# Nanobody variants against a phosphopantetheine-binding protein

A tryptophan near the C-terminus is the landmark of a largely helical site on the target, a phosphopantetheine-binding protein from Pseudomonadota.

Target sequence: LTSNGKLDHKALPDPEVQNQDSYIAPRTELEKQLCDIWAQVLKLEKISITDNFFRIGGDSISAIKLVSKLNQELSIHIGIEDIFSSKNILALVQYLENKALSNEGLHCEKWNFEC

Starting nanobody: QVQLQESGGGLVQAGGSLTLSCAVSGLNILVASNGWFRQAPGKEREFVAAIRGFTDTLYYTDSVKGRFTISRDNAKNTVFLQMNSLKPEDTAVYYCAADGPLLPGPSSGGTESDYWGQGTQVTVSS

None of these binders has been made or assayed; all structures and binding effects are predictions. Numbering is sequential along each chain and follows no antibody scheme. Every edit is to the binder and is applied to the working design, the best so far.

## 1. L30K

Binder Leu30, in CDR1, packs against target Glu29, Leu30 and Gln33. Set against the working design, the L30K variant has far inferior predicted binding. No reliable pose emerges, plausibly because a charged side chain suits the patch around target Leu30 poorly.

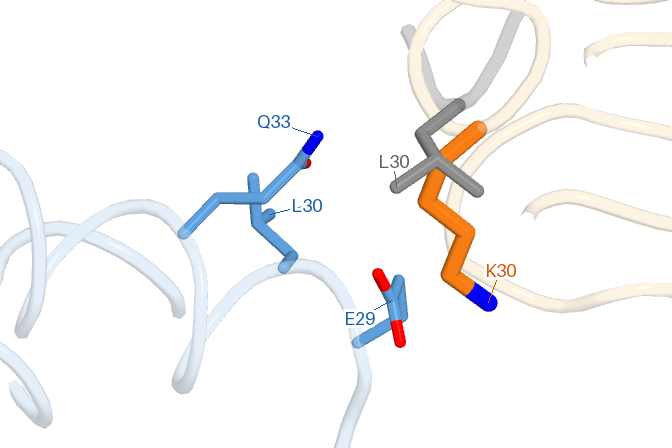
L30K beside target Glu29, Leu30 and Gln33, with the old side chain gray, the new one orange and target residues blue. The close-ups each come from a single predicted structure, whose polar contacts are dashed; a bond that most other predictions lack is treated as absent in the text.

## 2. S33V+A50V+S108T

Ser33 (CDR1) hydrogen-bonds to target His107 and, like Ala50 (CDR2), touches target Trp111; Ser108 (CDR3) has no steady partner. Applied together, the edits are predicted to be binding-neutral. Val33 loses the hydrogen bond, while Val50 reaches target Phe113 and Thr108 meets target His77, perhaps in compensation.

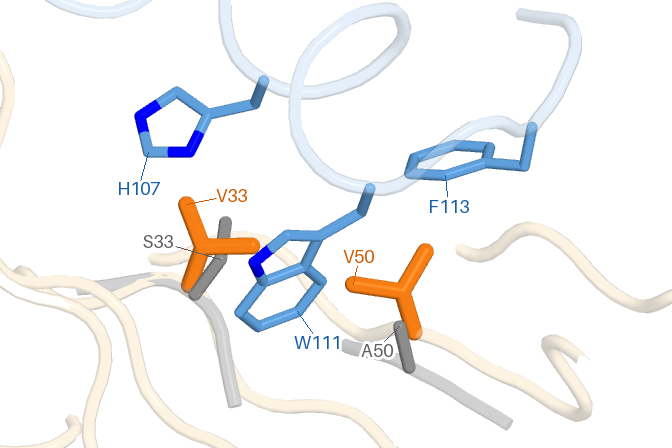
S33V+A50V with target His107, Trp111 and Phe113.

## 3. L30W+L102I+T111F

Binder Leu30 rests on target Glu29, Leu30 and Gln33. In CDR3, Leu102 grazes target Ala100 and Asn103, and Thr111 makes no lasting contact. For this variant, predicted binding deteriorates sharply. The pose is uncertain; tryptophan may be too bulky, but its effect is not isolated.

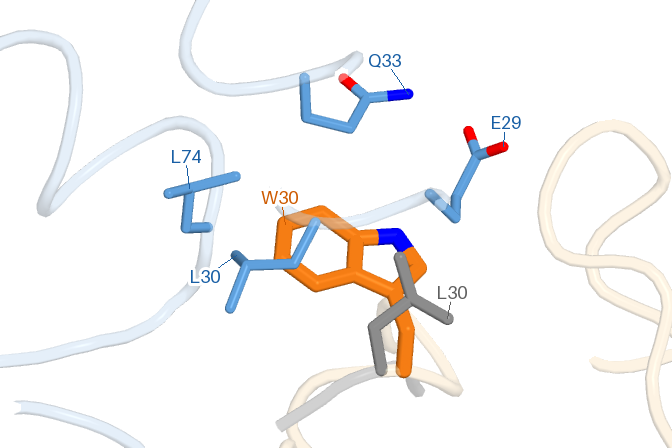
L30W with target Glu29, Leu30, Gln33 and Leu74.

## 4. N28Y

Asn28 (CDR1) hydrogen-bonds to target Gln33 and the Glu73 backbone, and also contacts target Leu74 and Ser75. Owing to N28Y, the modelled complex weakens. The binder cannot be placed with confidence; tyrosine probably cannot reproduce the compact amide's hydrogen bonds.

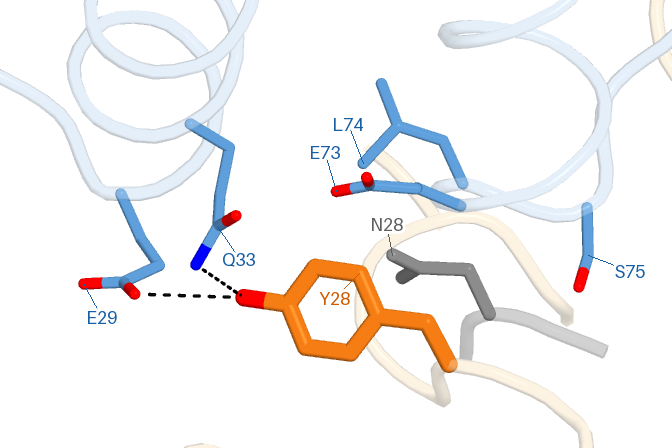
N28Y with target Gln33, Glu73, Leu74 and Ser75.

## 5. V31Q

Val31 (CDR1) lies against target Ile76. By the model's reckoning, the V31Q variant is a much weaker binder than the working design. No dependable pose results, and glutamine may be too long for this nonpolar surface.

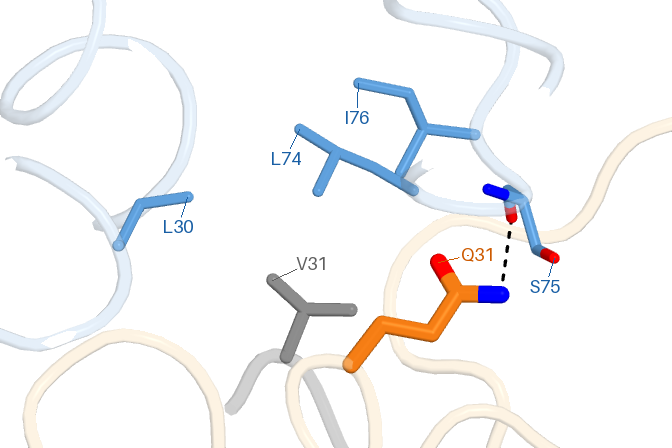
V31Q with target Leu30, Leu74, Ser75 and Ile76.

## 6. G100N

Gly100 (CDR3) has no stable target contact. Compared with the working design, the G100N variant shows far superior predicted binding, and the edit is carried forward.

Asn100 only brushes target Ser75, but the binder repositions. Its Ser33 leaves target His107 for Phe113, framework Phe37 gains target Lys110, and framework Phe47 moves from target Phe113 to Trp111. Replacing a flexible glycine may favor a loop shape that seats the whole binder better.

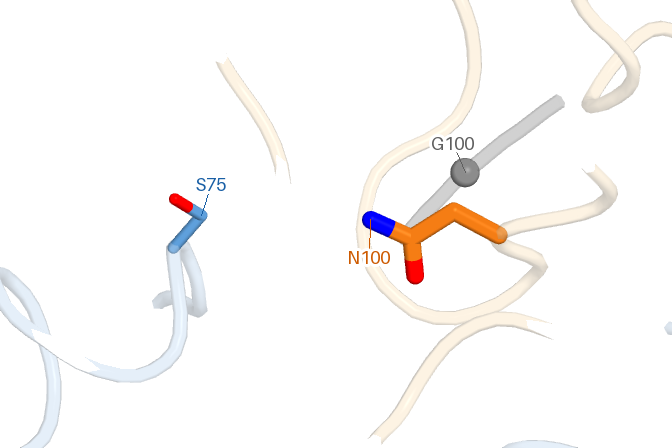
G100N with target Ser75.

## 7. N28P+F54L+P101R

Asn28 bonds to target Gln33 and Glu73, Phe54 (CDR2) covers target Leu30, Leu96, Glu97 and Ala100, and Pro101 (CDR3) meets target Ala100, Asn103 and Glu104. Applied to the working design, these edits strongly disfavor predicted binding. In a shifted pose, Pro28 lacks the hydrogen bonds, Leu54 loses target Ala100, and Arg101 approaches the like-charged target Lys110. Any of these could contribute.

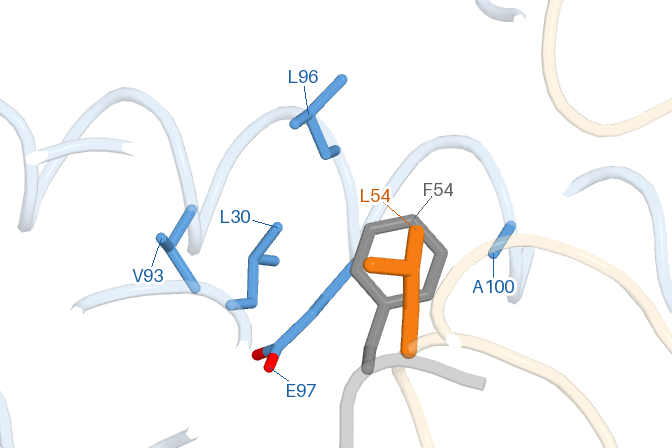
F54L with target Leu30, Leu96, Glu97 and Ala100.

## 8. A98F

Ala98 (CDR3) lies at the fringe of target Trp111. With A98F, computed binding deteriorates greatly. Phe98 engages that ring no better, while Val31 gains target Ile76 and Pro101 loses packing against target Asn103. These small changes do not explain the loss; added bulk may strain the base of the loop.

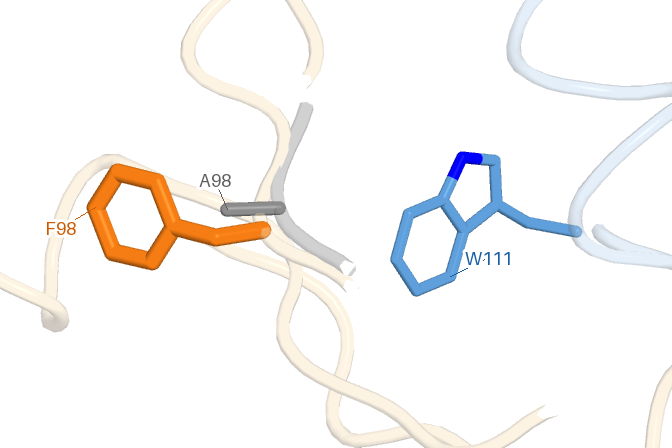
A98F with target Trp111.

## 9. N28K+L30G+V31I

In CDR1, Asn28 bonds to target Gln33 and Glu73, binder Leu30 covers target Glu29, Leu30 and Gln33, and Val31 now touches target Leu30 and Leu74. Owing to these edits, the complex is predicted to weaken severely. Ile31 adds target Ile76, but Lys28 and Gly30 retain only glancing contacts, which is the likelier cause.

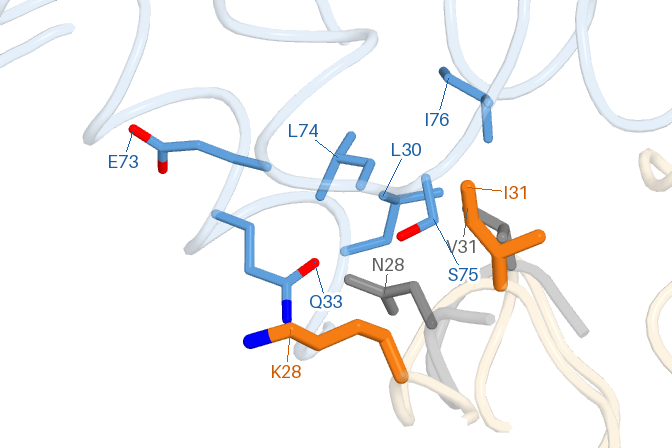
N28K+V31I with target Leu30, Gln33, Glu73, Leu74 and Ile76.

## 10. L30I+R52V+L102V

Binder Leu30 sits on target Glu29, Leu30 and Gln33, and Arg52 (CDR2) forms a salt bridge with target Glu104. Leu102 now packs against target Ile76, Leu96, Lys99 and Ala100. The variant is computed to be a weaker binder than the working design. The pose moves: Ile30 keeps its partners, Val52 disengages, and Val102 loses target Ile76. Poorer nonpolar fit may matter, though no edit is isolated.

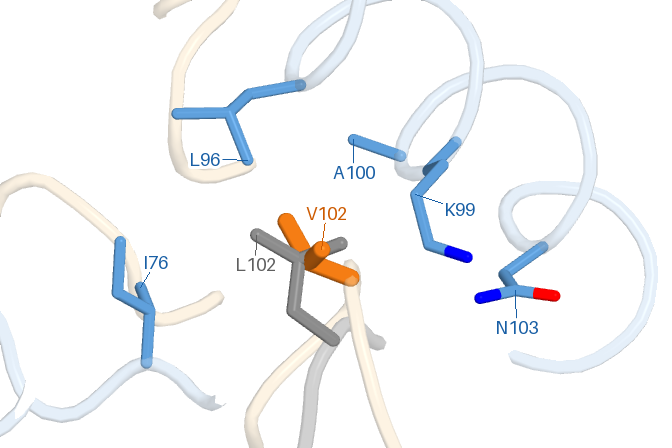
L102V with target Ile76, Leu96, Lys99 and Ala100.

## 11. L27Q+D99M+D114E

Leu27 (CDR1) skims target Ser75. In CDR3, Asp99 bonds to target His107 near the like-charged Glu104, and Asp114 pairs with target Lys110. Set against the working design, the variant is indistinguishable in predicted binding. Met99 trades its hydrogen bond and the repulsion for wider packing. Binder Glu114 keeps the salt bridge and bonds to target His107 and Trp111. Gains and losses may cancel.

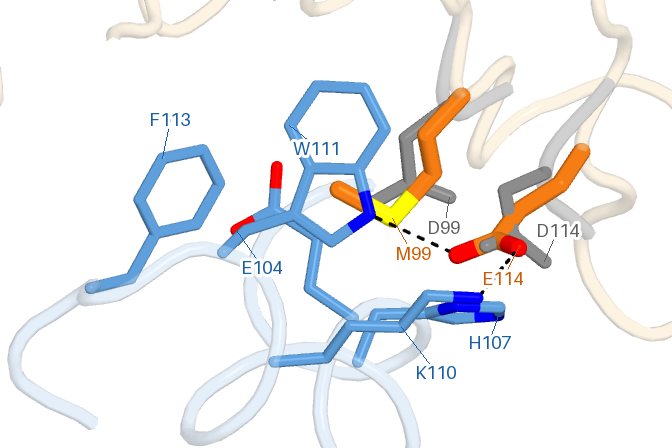
D99M+D114E with target Glu104, His107, Lys110, Trp111 and Phe113.

## 12. G53A

Gly53 (CDR2) has no persistent target partner. Applied to the working design, G53A is expected to be binding-neutral. Ala53 also stays clear of the target, which probably explains the tolerance.

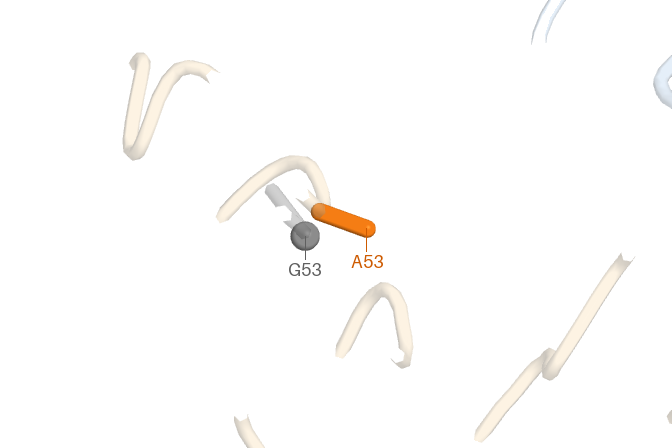
G53A, with no target residue near enough to draw.

## 13. G26Y+N28H+A98T

Gly26 (CDR1) grazes target Ser75, Asn28 bonds to target Gln33 and Glu73, and Ala98 brushes target Trp111. Relative to the working design, predicted binding deteriorates steeply. Tyr26 finds no partner, His28 loses the side-chain hydrogen bonds, and Thr98 remains peripheral. The missing amide or crowding at position 98 could be responsible.

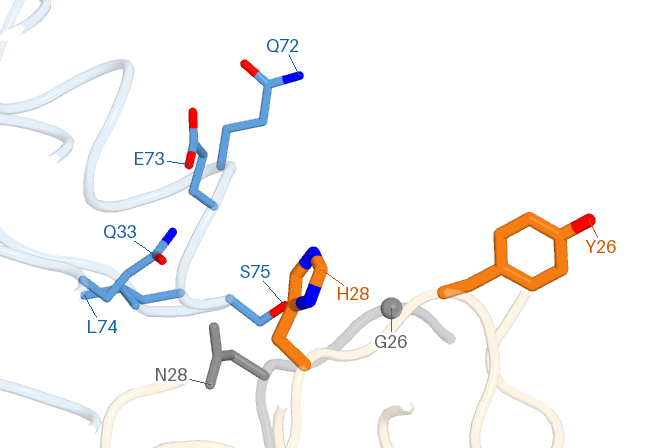
G26Y+N28H with target Gln33, Glu73, Leu74 and Ser75.

## 14. R52S+A98L+D99E

Arg52 pairs with target Glu104, Ala98 skims target Trp111, and Asp99 contacts target His107 and Trp111. With these edits, the modelled complex weakens. Ser52 loses its salt bridge, Glu99 gains one with target Lys110, and Ser33 leaves target Trp111 and Phe113. The bulk of Leu98 is a possible cause, by analogy with A98F.

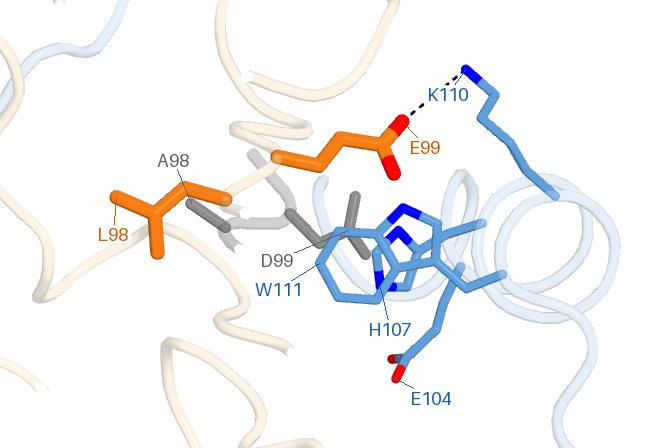
A98L+D99E with target Glu104, His107, Lys110 and Trp111.

## 15. T111G

Binder Thr111 scarcely reaches target His107. By the model's reckoning, the T111G variant binds as well as the working design. Glycine makes no steady contact, suggesting that the threonine contributes little.

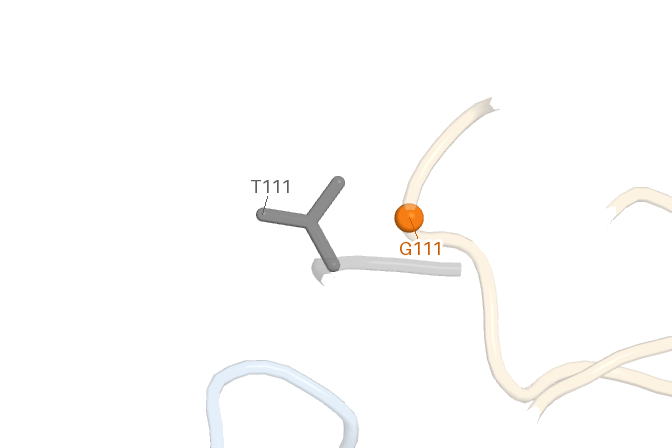
T111G, with no target residue within drawing range.

## 16. R52I

Arg52 pairs with target Glu104, rests on target Phe113 and bonds to the target Glu114 backbone. When R52I is set against the working design, predicted binding is about the same. Ile52 instead meets target His107, as does Ser33, and Phe47 regains target Phe113. New packing may offset the lost salt bridge.

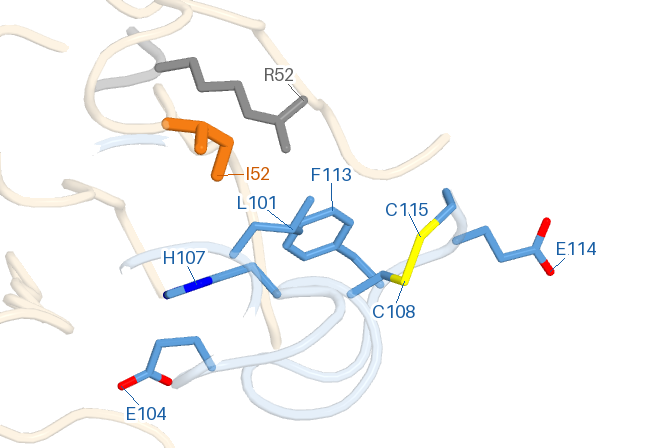
R52I with target Glu104, His107, Phe113 and Glu114.

## 17. P101W

Pro101 lies along target Ala100, Asn103 and Glu104, its backbone bonding to Asn103. Applied to the working design, P101W disfavors predicted binding. Trp101 bonds to target His107 but gives up the backbone bond and the contacts with target Ala100 and Glu104. Compact proline probably fits this helix better.

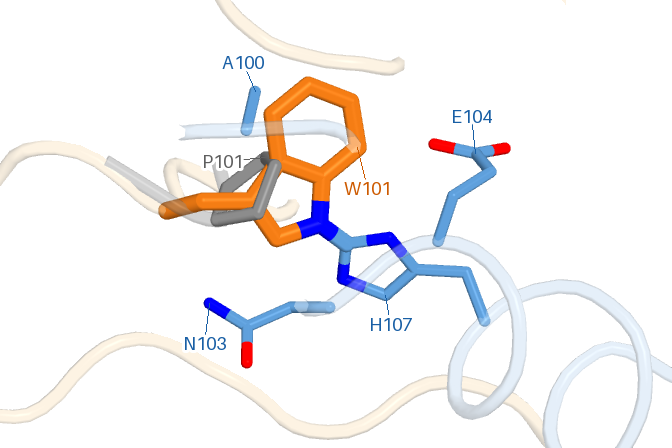
P101W with target Ala100, Asn103, Glu104 and His107.

## 18. V31T+S33N+T111R

Val31 touches target Leu30 and Leu74, Ser33 lies against target Trp111 and Phe113, and Thr111 grazes target His107. Relative to the working design, predicted binding improves, and all three edits are carried forward.

Thr31 and Asn33 preserve the packing while adding hydrogen bonds to the target's Leu74 backbone and Glu104, respectively. Arg111 has no steady contact. Binder Asp99 also bonds to target Trp111 and no longer sits close to target Glu104. The added polar contacts plausibly help, but no single edit can be credited.

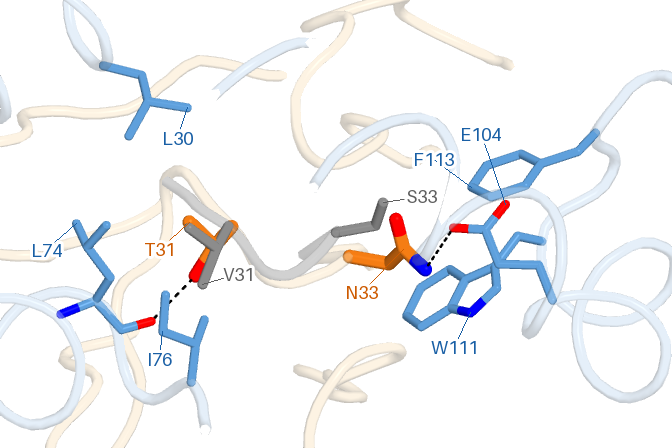
V31T+S33N with target Leu30, Leu74, Glu104, Trp111 and Phe113.

## The resulting design

The best design overall carries V31T+S33N+G100N+T111R. It is predicted to bind far better than the starting nanobody, with a confidently modelled interface.

Final sequence: QVQLQESGGGLVQAGGSLTLSCAVSGLNILTANNGWFRQAPGKEREFVAAIRGFTDTLYYTDSVKGRFTISRDNAKNTVFLQMNSLKPEDTAVYYCAADNPLLPGPSSGGRESDYWGQGTQVTVSS

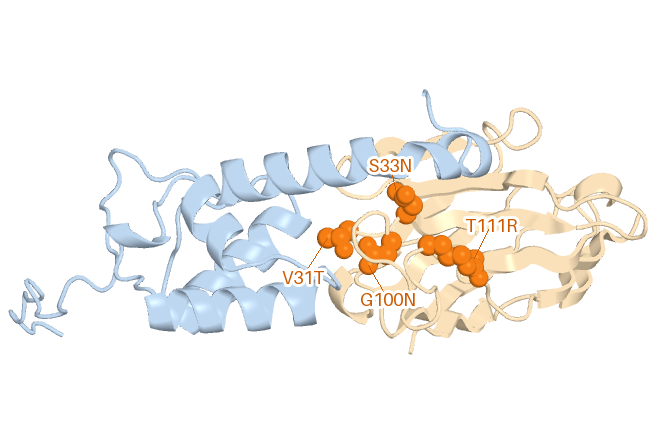
The final complex, with the target pale blue, the binder pale orange and side chains that differ from the start as orange spheres.

## What the predictions favor

Around target Leu30, Gln33 and Leu74, the predictions favor a closely fitted CDR1: a short hydrogen-bonding amide at position 28, leucine at 30, and a small branched residue such as threonine or valine at 31. Along the target helix bearing Leu96 and Ala100, the binder supplies nonpolar packing through Phe54, Pro101 and Leu102. Asparagine in place of binder Gly100 gives the largest predicted gain, and in the final design it bonds to the target Ser75 backbone.

Target Trp111 is enclosed by the binder's aromatic Phe37 and Phe47, together with Asn33, Ala50 and Asp99. Nearby, binder Asp114 pairs with target Lys110, and Arg52 with target Glu104 and Glu114, although isoleucine is tolerated at 52. Binder positions 53 and 111 also accept some change.

The predictions argue against tyrosine at binder position 28, lysine at 30, glutamine at 31, and large aromatic side chains at 98 or 101. Every variant that replaces binder Asn28, Leu30, Ala98 or Pro101 has weaker predicted binding, though many of these carry other edits too.